Side-chain edits in a minibinder against a DsrE/DsrF family protein

The target was an intracellular sulfur oxidation protein of the DsrE/DsrF family, from Pseudomonadota, and the binder was a helical miniprotein of 89 residues. All structures and binding outcomes described here are computational predictions, not experimental measurements.

Target sequence, possibly a single domain: MTILRRWFAAILLSLLSCTAAQGAQKEEKVVYHVNDASNATAALRNIRNHLDASPQATIVLVAHGPGIDFLLDGAIDKQGTPYDVVVRELVKRGVSFRVCNNTLQGRNIDRQRVLPEAVIVPSGVAELSRLQAQEGYVYIKP

Starting binder sequence: SLLKEIIIRELEAEIAEIKRENEEENAEDSERLRRLEERIRRYRAAGDYRMAAEVEAEYEYYFQALQERRAEYGDLQLPYYLRIMELRQ

Predicted complex (target, then binder):
């Protein structure tokens, strides 16, 4: 066997090992918990950085209580930019934003106020629990 | 700079026009959804959960259509916001 064929075989085994290791990697699923909209900018930055480091991570953000405010129509960050801009960007990258309906009802907030990219769920805390207990999500609170 | 501020104001004016058109197109659906929501509340208060569920299905149909249209208008606004963000850096 020529020295070139051994090197070619070693390169191929390296490529196969890299592909196999990546394919065998445990699915990363993360739920971000936002219960105060004052943390929204930090949470969104954390999620963007997370996807930059781990592009294949499945990321959900669950908001409830005062945390839903950045997912309502007209919400703006400190620079005057609507949170919808960043939310839309992250949704296009596969992030799911989930808003607690019990919070909407308890605060008399019309469902039409929720950003169209977000998903309304029956209970934010139940969604957090379901994702962790039943779907294996790792929990992060920014 | 004064030039950047003028351009930003023009971009914001375009955004405001898109938002106004969106609100005008959504007005009838928004009012329909409010009436349906009131009907749902009345059926639930009366314990008529089967009728509440039927009205809830109708609500979700129109709500989905409204949210899809709002998302389309959001897509129209996005390039203007990205340009503003660029100018403010």
């Amino acid at each position: 066997m020529t020295i070139l064929r051994r090197w070619f075989a070693a390169i191929l085994l390296s490529l196969l090992s890299c592909t196999a290791a990546q394919g065998a990697q445990k699915e990363e699923k993360v739920v971000y918990h936002v219960n105060d909209a004052s943390n929204a900018t930090a949470a969104l930055r954390n999620i963007r950085n997370h996807l930059d480091a781990s592009p294949q991570a499945t990321i959900v953000l669950v908001a409830h209580g005062p945390g839903i405010d950045f997912l309502l129509d007209g919400a703006i960050d400190k620079q005057g930019t609507p949170y919808d801009v960043v939310v839309r960007e992250l949704v296009k990258r596969g992030v799911s934003f989930r808003v607690c309906n019990n919070t909407l009802q308890g605060r008399n907030i019309d469902r039409q106020r929720v950003l169209p990219e977000a998903v309304i769920v029956p209970s934010g805390v139940a969604e957090l629990s379901r994702l962790q207990a039943q779907e294996g999500y790792v929990y992060i609170k920014p | 700079s004064l030039l950047k501020e003028i351009i930003i104001r023009e971009l914001e004016a375009e955004i405001a026009e898109i938002k106004r058109e969106n609100e005008e197109e959504n007005a009838e659906d928004s009012e329909r959804l409010r009436r349906l929501e009131e009907r749902i509340r009345r059926y639930r208060a009366a314990g008529d959960y089967r009728m509440a569920a039927e009205v809830e299905a109708e609500y979700e149909y129109y709500f989905q259509a409204l949210q899809e249209r709002r998302a389309e208008y959001g897509d129209l606004q996005l390039p203007y916001y990205l340009r503003i963000m660029e100018l403010r850096q």

The site combined a helical surface of the target, bearing Val85 and Arg88 and preceded by Thr81 and Pro82, with the stretch from Asp110 to Pro116. The binder's first helix met target Asp110 and Gln112, while its second ran from target Arg111 past Pro116 to Thr81. Each candidate was made from the running best, initially the starting design, and compared with it.

Candidate 1. G74E was strongly disfavored by the calculation. Gly74, in the binder's second helix, had only grazed target Arg88. Glutamate formed a salt bridge with that arginine and rested on target Pro116, but also came near target Asp84. Repulsion between the acids may have outweighed the new attraction, and the edit was dropped.

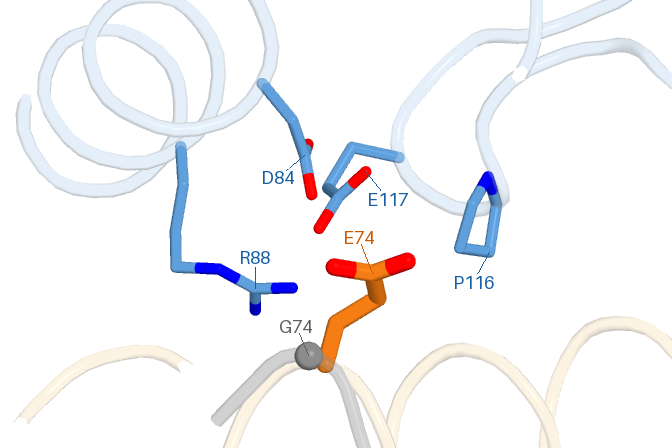
G74E beside target Asp84, Arg88 and Pro116, with the old residue in gray, the new in orange and target residues in blue. These views use one predicted model apiece and draw its polar contacts as dashes; the discussion ignores those that don't recur across predictions.

Candidate 2. R70A/A71F/R88K gave a poorer predicted binder and was set aside. In the second helix, Arg70 had hydrogen-bonded to the backbone of target Gln112 and Val114; alanine kept only the packing against target Pro116. Binder Gln67 also lost its bond to Val114. Binder Phe71 extended the packing to target Glu117, while binder residue 88 remained peripheral. The missing backbone bonds were a plausible cause, though the edits were not separated.

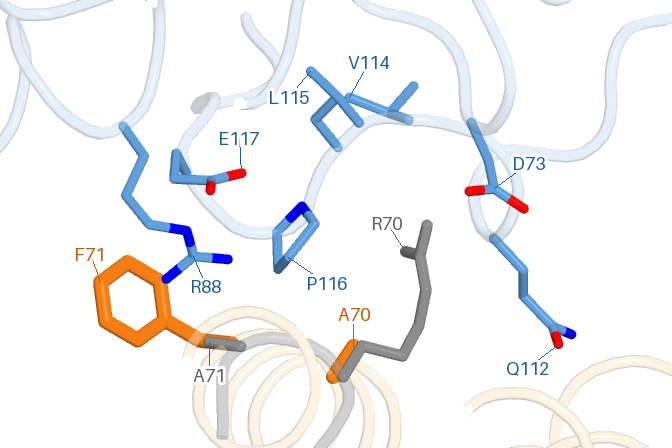
R70A and A71F near target Gln112, Val114, Pro116 and Glu117.

Candidate 3. A71H/G74Q/Y81I was predicted to bind more weakly, and in a different pose. Binder Ala71 had rested on target Pro116 and made a backbone hydrogen bond to target Arg88; histidine simply lay against the arginine. Binder Gln74 bonded to target Asp84, and binder Ile81 added target Thr81 to the tyrosine's former partners, Pro82 and Val85. With the whole binder shifted, no single edit could be blamed, and none was kept.

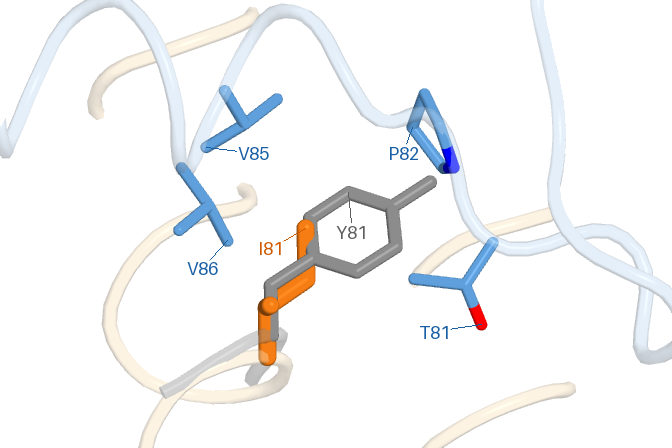
Y81I near target Thr81, Pro82 and Val85, with the old binder laid onto the new pose.

Candidate 4. With S30T/R70V, predicted binding was much weaker, and no reliable complex emerged. Ser30, in the binder's first helix, had hydrogen-bonded to target Gln112, and binder Arg70 to the target backbone. Valine cannot donate side-chain hydrogen bonds, which offered a possible explanation, but the uncertain structure could not confirm it. The starting design remained the running best.

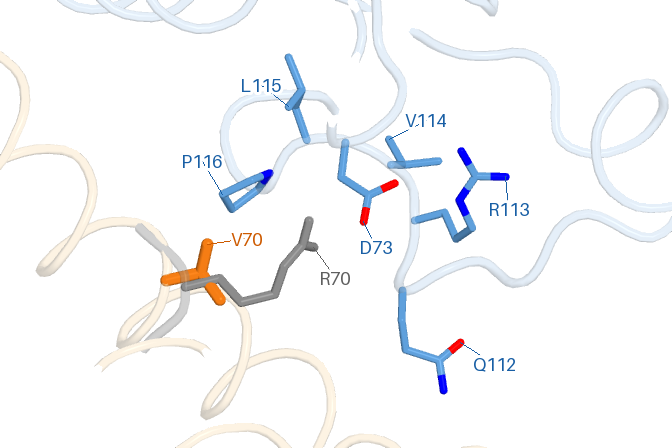
R70V with target Gln112, Val114 and Pro116.

Candidate 5. R34K/E37T/D75E was favored by the calculation and became the running best. In the first helix, Glu37 had sat close to the like-charged target Asp110, whereas threonine hydrogen-bonded to it. Binder Lys34 gave up the arginine's salt bridge to that aspartate, and binder residue 75 switched its salt bridge from target Arg88 to Lys92. Binder Tyr59 gained a bond to Asp110, and binder Arg41 one to target Asn108. Replacing a repulsion with a hydrogen bond probably helped, though the gain belonged to the set.

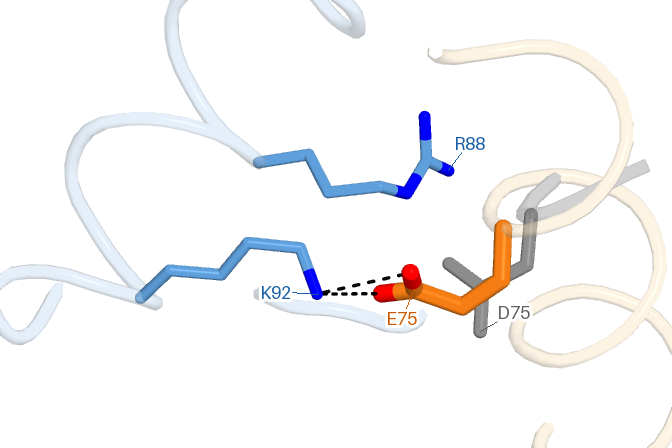
D75E with target Arg88 and Lys92.

Candidate 6. Q67V was predicted to bind far more weakly and was discarded. Gln67, in the second helix, had both hydrogen-bonded to the backbone of target Val114 and packed against target Pro116. Valine preserved only the packing. Binder Thr37 also lost target Asp110, and binder Leu66 lost target Gln112. The short, branched side chain apparently offered nothing in exchange for the bond.

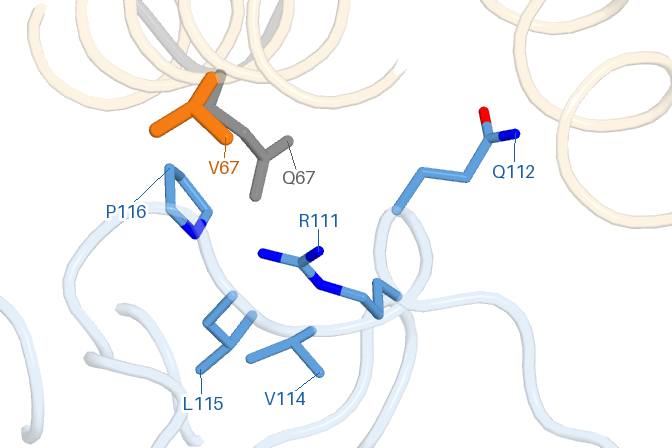
Q67V beside target Val114 and Pro116.

Candidate 7. Q67L/L82N was a much poorer predicted binder, with no trustworthy docking arrangement. Leucine lacked the amide with which binder Gln67 had engaged the target backbone. Binder Leu82 had only skimmed target Val85 and Glu89, but asparagine is a poor helix former and might have unsettled the second helix. Either edit could have contributed, and neither was retained.

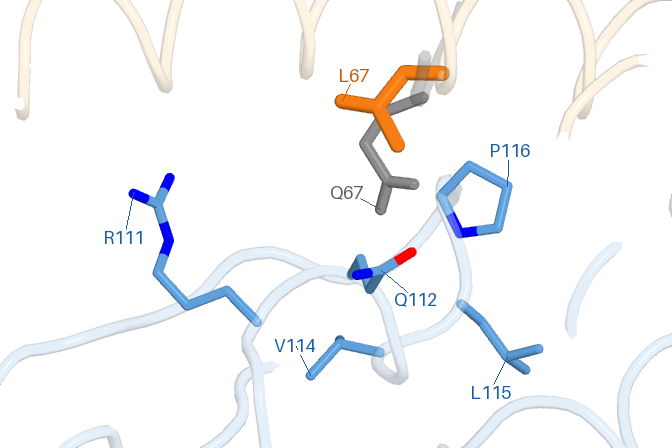
Q67L with target Gln112, Val114 and Pro116.

Candidate 8. E60W/L78D was predicted to bind more tightly and took over as the running best. Binder Leu78 had packed against target Val85 and Arg88; aspartate kept that contact and added a salt bridge to the arginine. Binder Trp60 hardly reached target Arg111, but binder Glu56 took up the salt bridge that Glu60 had made there. Binder Tyr59 also bonded to the backbone of target Gln112, while binder Arg41 let go of target Asn108. An acid thus seemed to suit position 78, although its effect was not isolated.

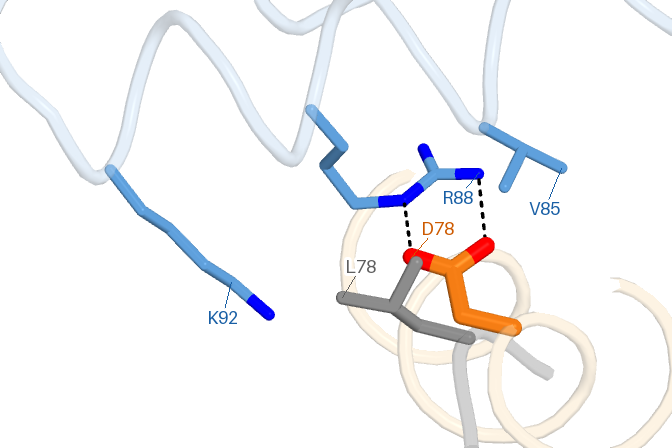
L78D with target Val85, Arg88 and Lys92.

Candidate 9. The calculation heavily disfavored L33Q/E75F/Q77R. Binder Leu33 had packed against target Gln112, which glutamine scarcely met, and binder Phe75 lost the salt bridge to target Lys92. Binder Arg77 turned a hydrogen bond with target Asp84 into a salt bridge but approached the positive target Arg88. The losses and the repulsion presumably outweighed that gain, and the running best stood.

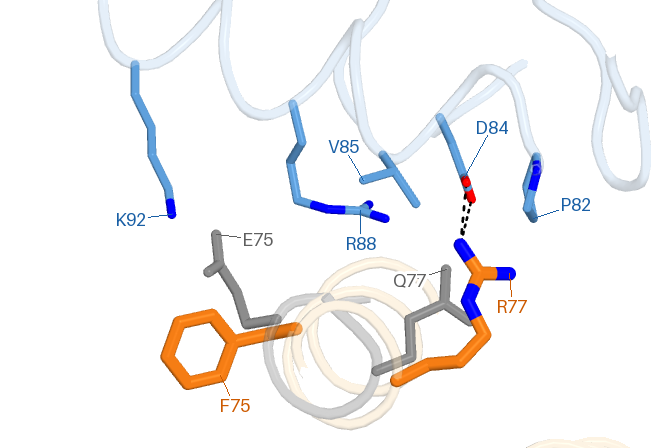
Q77R and E75F near target Asp84, Arg88 and Lys92.

Candidate 10. S30D/E75D/M85I yielded a poorer predicted binder and was not kept. Binder Asp75 still paired with target Lys92, and binder Ile85 lay on target Thr81 as methionine had. Binder Asp30 held a hydrogen bond to target Gln112 but lost the one made through the binder backbone. Binder Thr37 and Tyr59 both released target Asp110, so disruption at this end of the site may have been the cost.

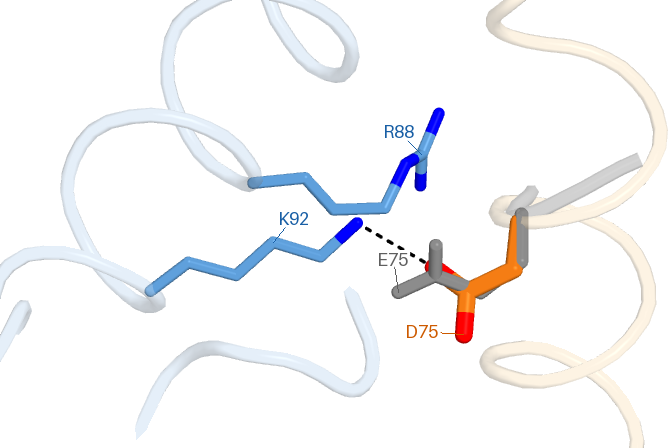
E75D with target Arg88 and Lys92.

Candidate 11. For S30D/L66K/Q67R, the calculation predicted much weaker binding. Binder Arg67 extended the glutamine's backbone bonding from target Val114 to Leu115, Pro116 and Ala118, and binder Lys66 bonded to target Gln112, which leucine had only brushed. However, binder Asp30 had no stable partner, and binder Leu33, Thr37 and Glu56 lost target Gln112, Asp110 and Arg111, respectively. The new bonds seemingly came at the expense of the first helix's hold, and the candidate was dropped.

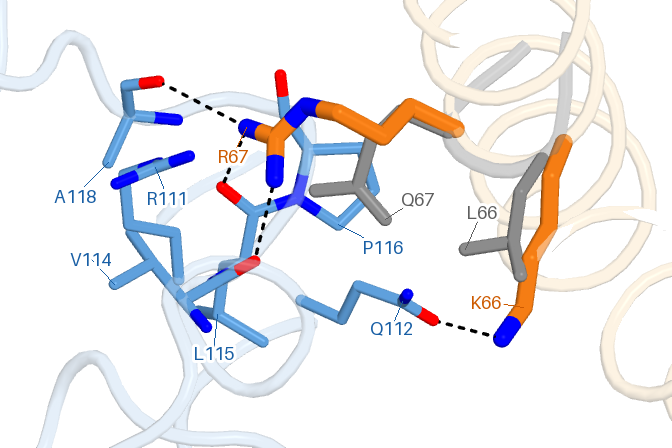
Q67R and L66K along target Gln112, Val114, Leu115, Pro116 and Ala118.

Candidate 12. E75D alone left predicted binding essentially unchanged. The shorter binder side chain no longer leaned on target Arg88 but kept the salt bridge to target Lys92. Either acid evidently served, which pointed to the other edits as the trouble in candidate 10. Glu75 was retained.

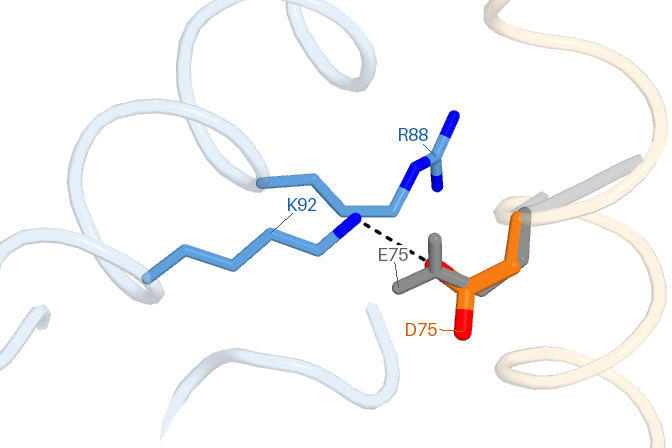
E75D beside target Arg88 and Lys92.

Candidate 13. D78R was sharply disfavored by the calculation, and the binder adopted another pose. Binder Asp78 had paired with target Arg88; arginine paired with target Asp84 instead, while still touching target Val85. A long, positive side chain probably could not remain next to Arg88. The edit was not carried forward.

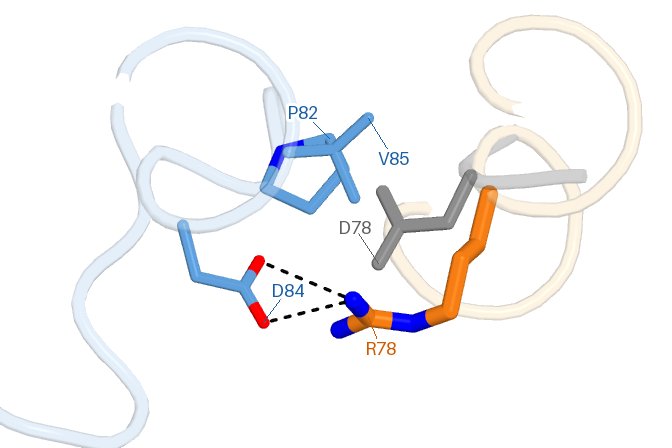
D78R near target Pro82, Asp84 and Val85, with the old binder superimposed on the new pose.

Candidate 14. E56D/Q67F was predicted to bind about as well as the running best, which stayed in place. Binder Asp56 preserved the salt bridge to target Arg111. Binder Phe67 gave up the backbone hydrogen bond but spread across target Gln112, Val114, Leu115 and Pro116. The bond was therefore dispensable here, perhaps because a broad ring supplied packing that valine could not.

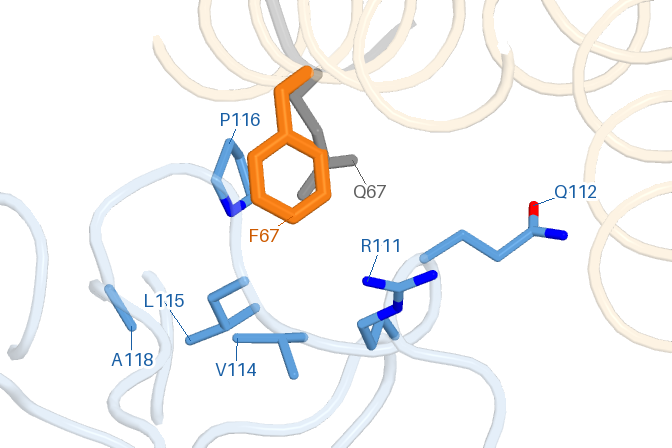
Q67F against target Gln112, Val114, Leu115 and Pro116.

Candidate 15. D78H produced a better predicted binder, the new running best. In place of the aspartate's salt bridge, binder His78 hydrogen-bonded to both target Arg88 and Glu89, and packed against them and target Val85. Binder Leu66 also regained target Gln112. A ring able to donate and accept hydrogen bonds plausibly suited this patch of opposite charges better than either aspartate or arginine.

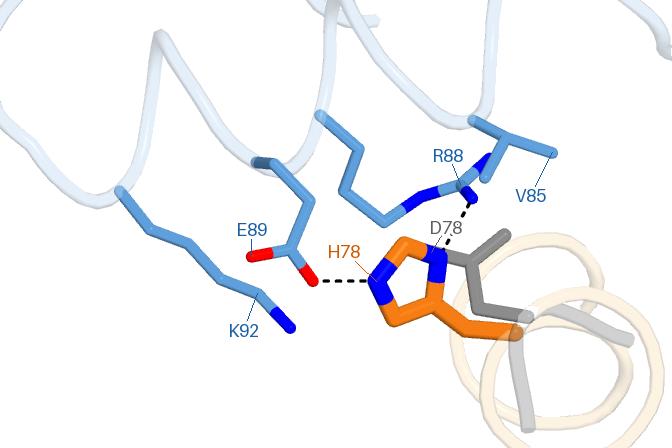
D78H with target Val85, Arg88 and Glu89.

Candidate 16. S30T made no appreciable difference in the calculation, and binder Ser30 was kept. Threonine maintained the bond from the binder backbone to target Gln112, although the serine's side-chain bond disappeared. This tolerance suggested that R70V had been the damaging edit in candidate 4, albeit in an earlier background.

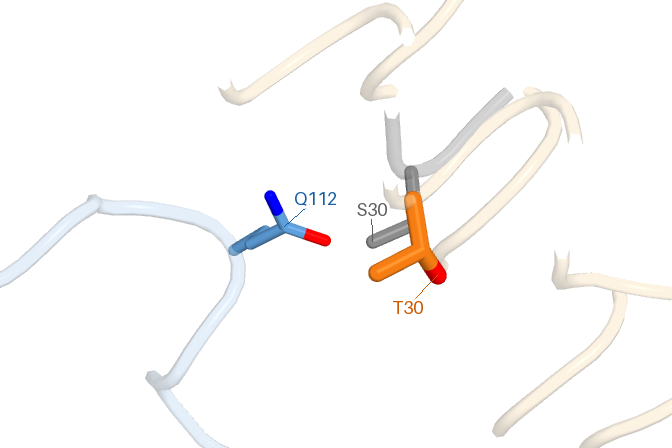
S30T beside target Gln112.

Candidate 17. K34R was neither favored nor disfavored by the calculation, so binder Lys34 remained. Both side chains lay at the fringe of target Asp110 and Gln112, and a restored bond from binder Arg41 to target Asn108 brought no evident benefit. With reversals at positions 34 and 75 each proving neutral, E37T became the likeliest source of the gain in candidate 5.

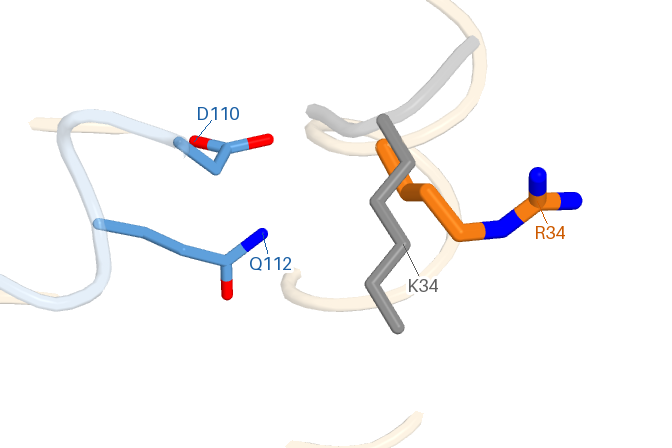
K34R near target Asp110 and Gln112.

Candidate 18. L33N/I40M/E75Q was predicted to bind far more weakly and was discarded; the complex could not be modelled with confidence. The edits removed binder Leu33, which had rested on target Gln112, and the charge with which binder Glu75 had paired with target Lys92. Binder Ile40 had been marginal to target Arg111. As in candidate 9, positions 33 and 75 changed together, so their costs could not be separated.

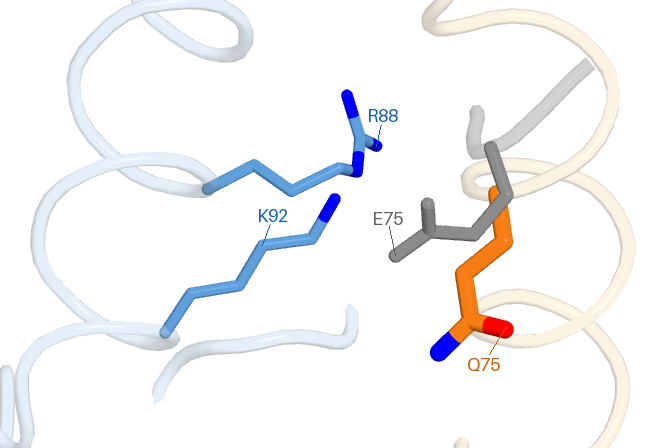
E75Q with target Arg88 and Lys92.

The best design overall was candidate 15, which carried R34K/E37T/E60W/D75E/L78H. It was a far better predicted binder than the starting design, and its interface was modelled with confidence.

Final binder sequence: SLLKEIIIRELEAEIAEIKRENEEENAEDSERLKRLTERIRRYRAAGDYRMAAEVEAEYWYYFQALQERRAEYGELQHPYYLRIMELRQ

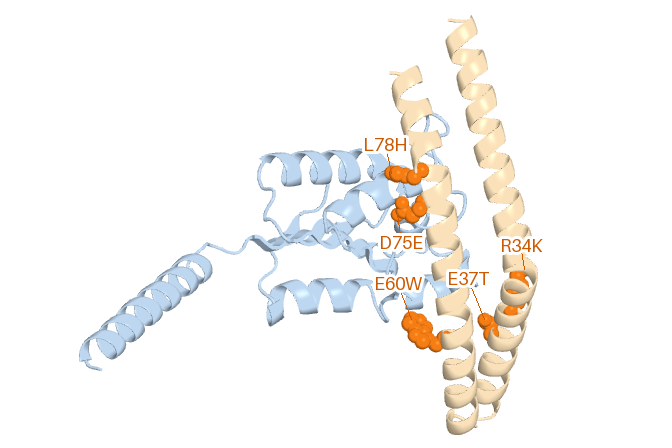
The whole final complex, with the target in pale blue, the binder in pale orange and side chains that differ from the start as orange spheres.

At the center of the site, the predictions favored side chains that engaged the target from Gln112 to Pro116. Binder Arg70 bonded to the backbone there and, in the final design, paired with target Asp73. Binder position 67 accepted a hydrogen-bonding glutamine or a broadly packing phenylalanine. Near target Asp110, the favored design placed a neutral hydrogen-bonding residue at binder position 37, with an acid at 56 for target Arg111 and serine or threonine at 30 for target Gln112. Binder Leu33, Tyr59, Phe63 and Leu66 packed around Arg111 and Gln112.

On the target's helical surface, the predictions favored histidine at binder position 78, against Val85, Arg88 and Glu89, and either acid at 75, facing Lys92. Binder Tyr81 and Met85 covered the adjoining target Pro82 and Thr81. The clearest edits to avoid were glutamate for Gly74, valine at 67 and arginine at 78. Combinations that removed binder Arg70 or Leu33, or introduced Asp30, were also disfavored. New salt bridges and hydrogen bonds were no guarantee of tighter predicted binding when they brought like charges together or displaced existing contacts.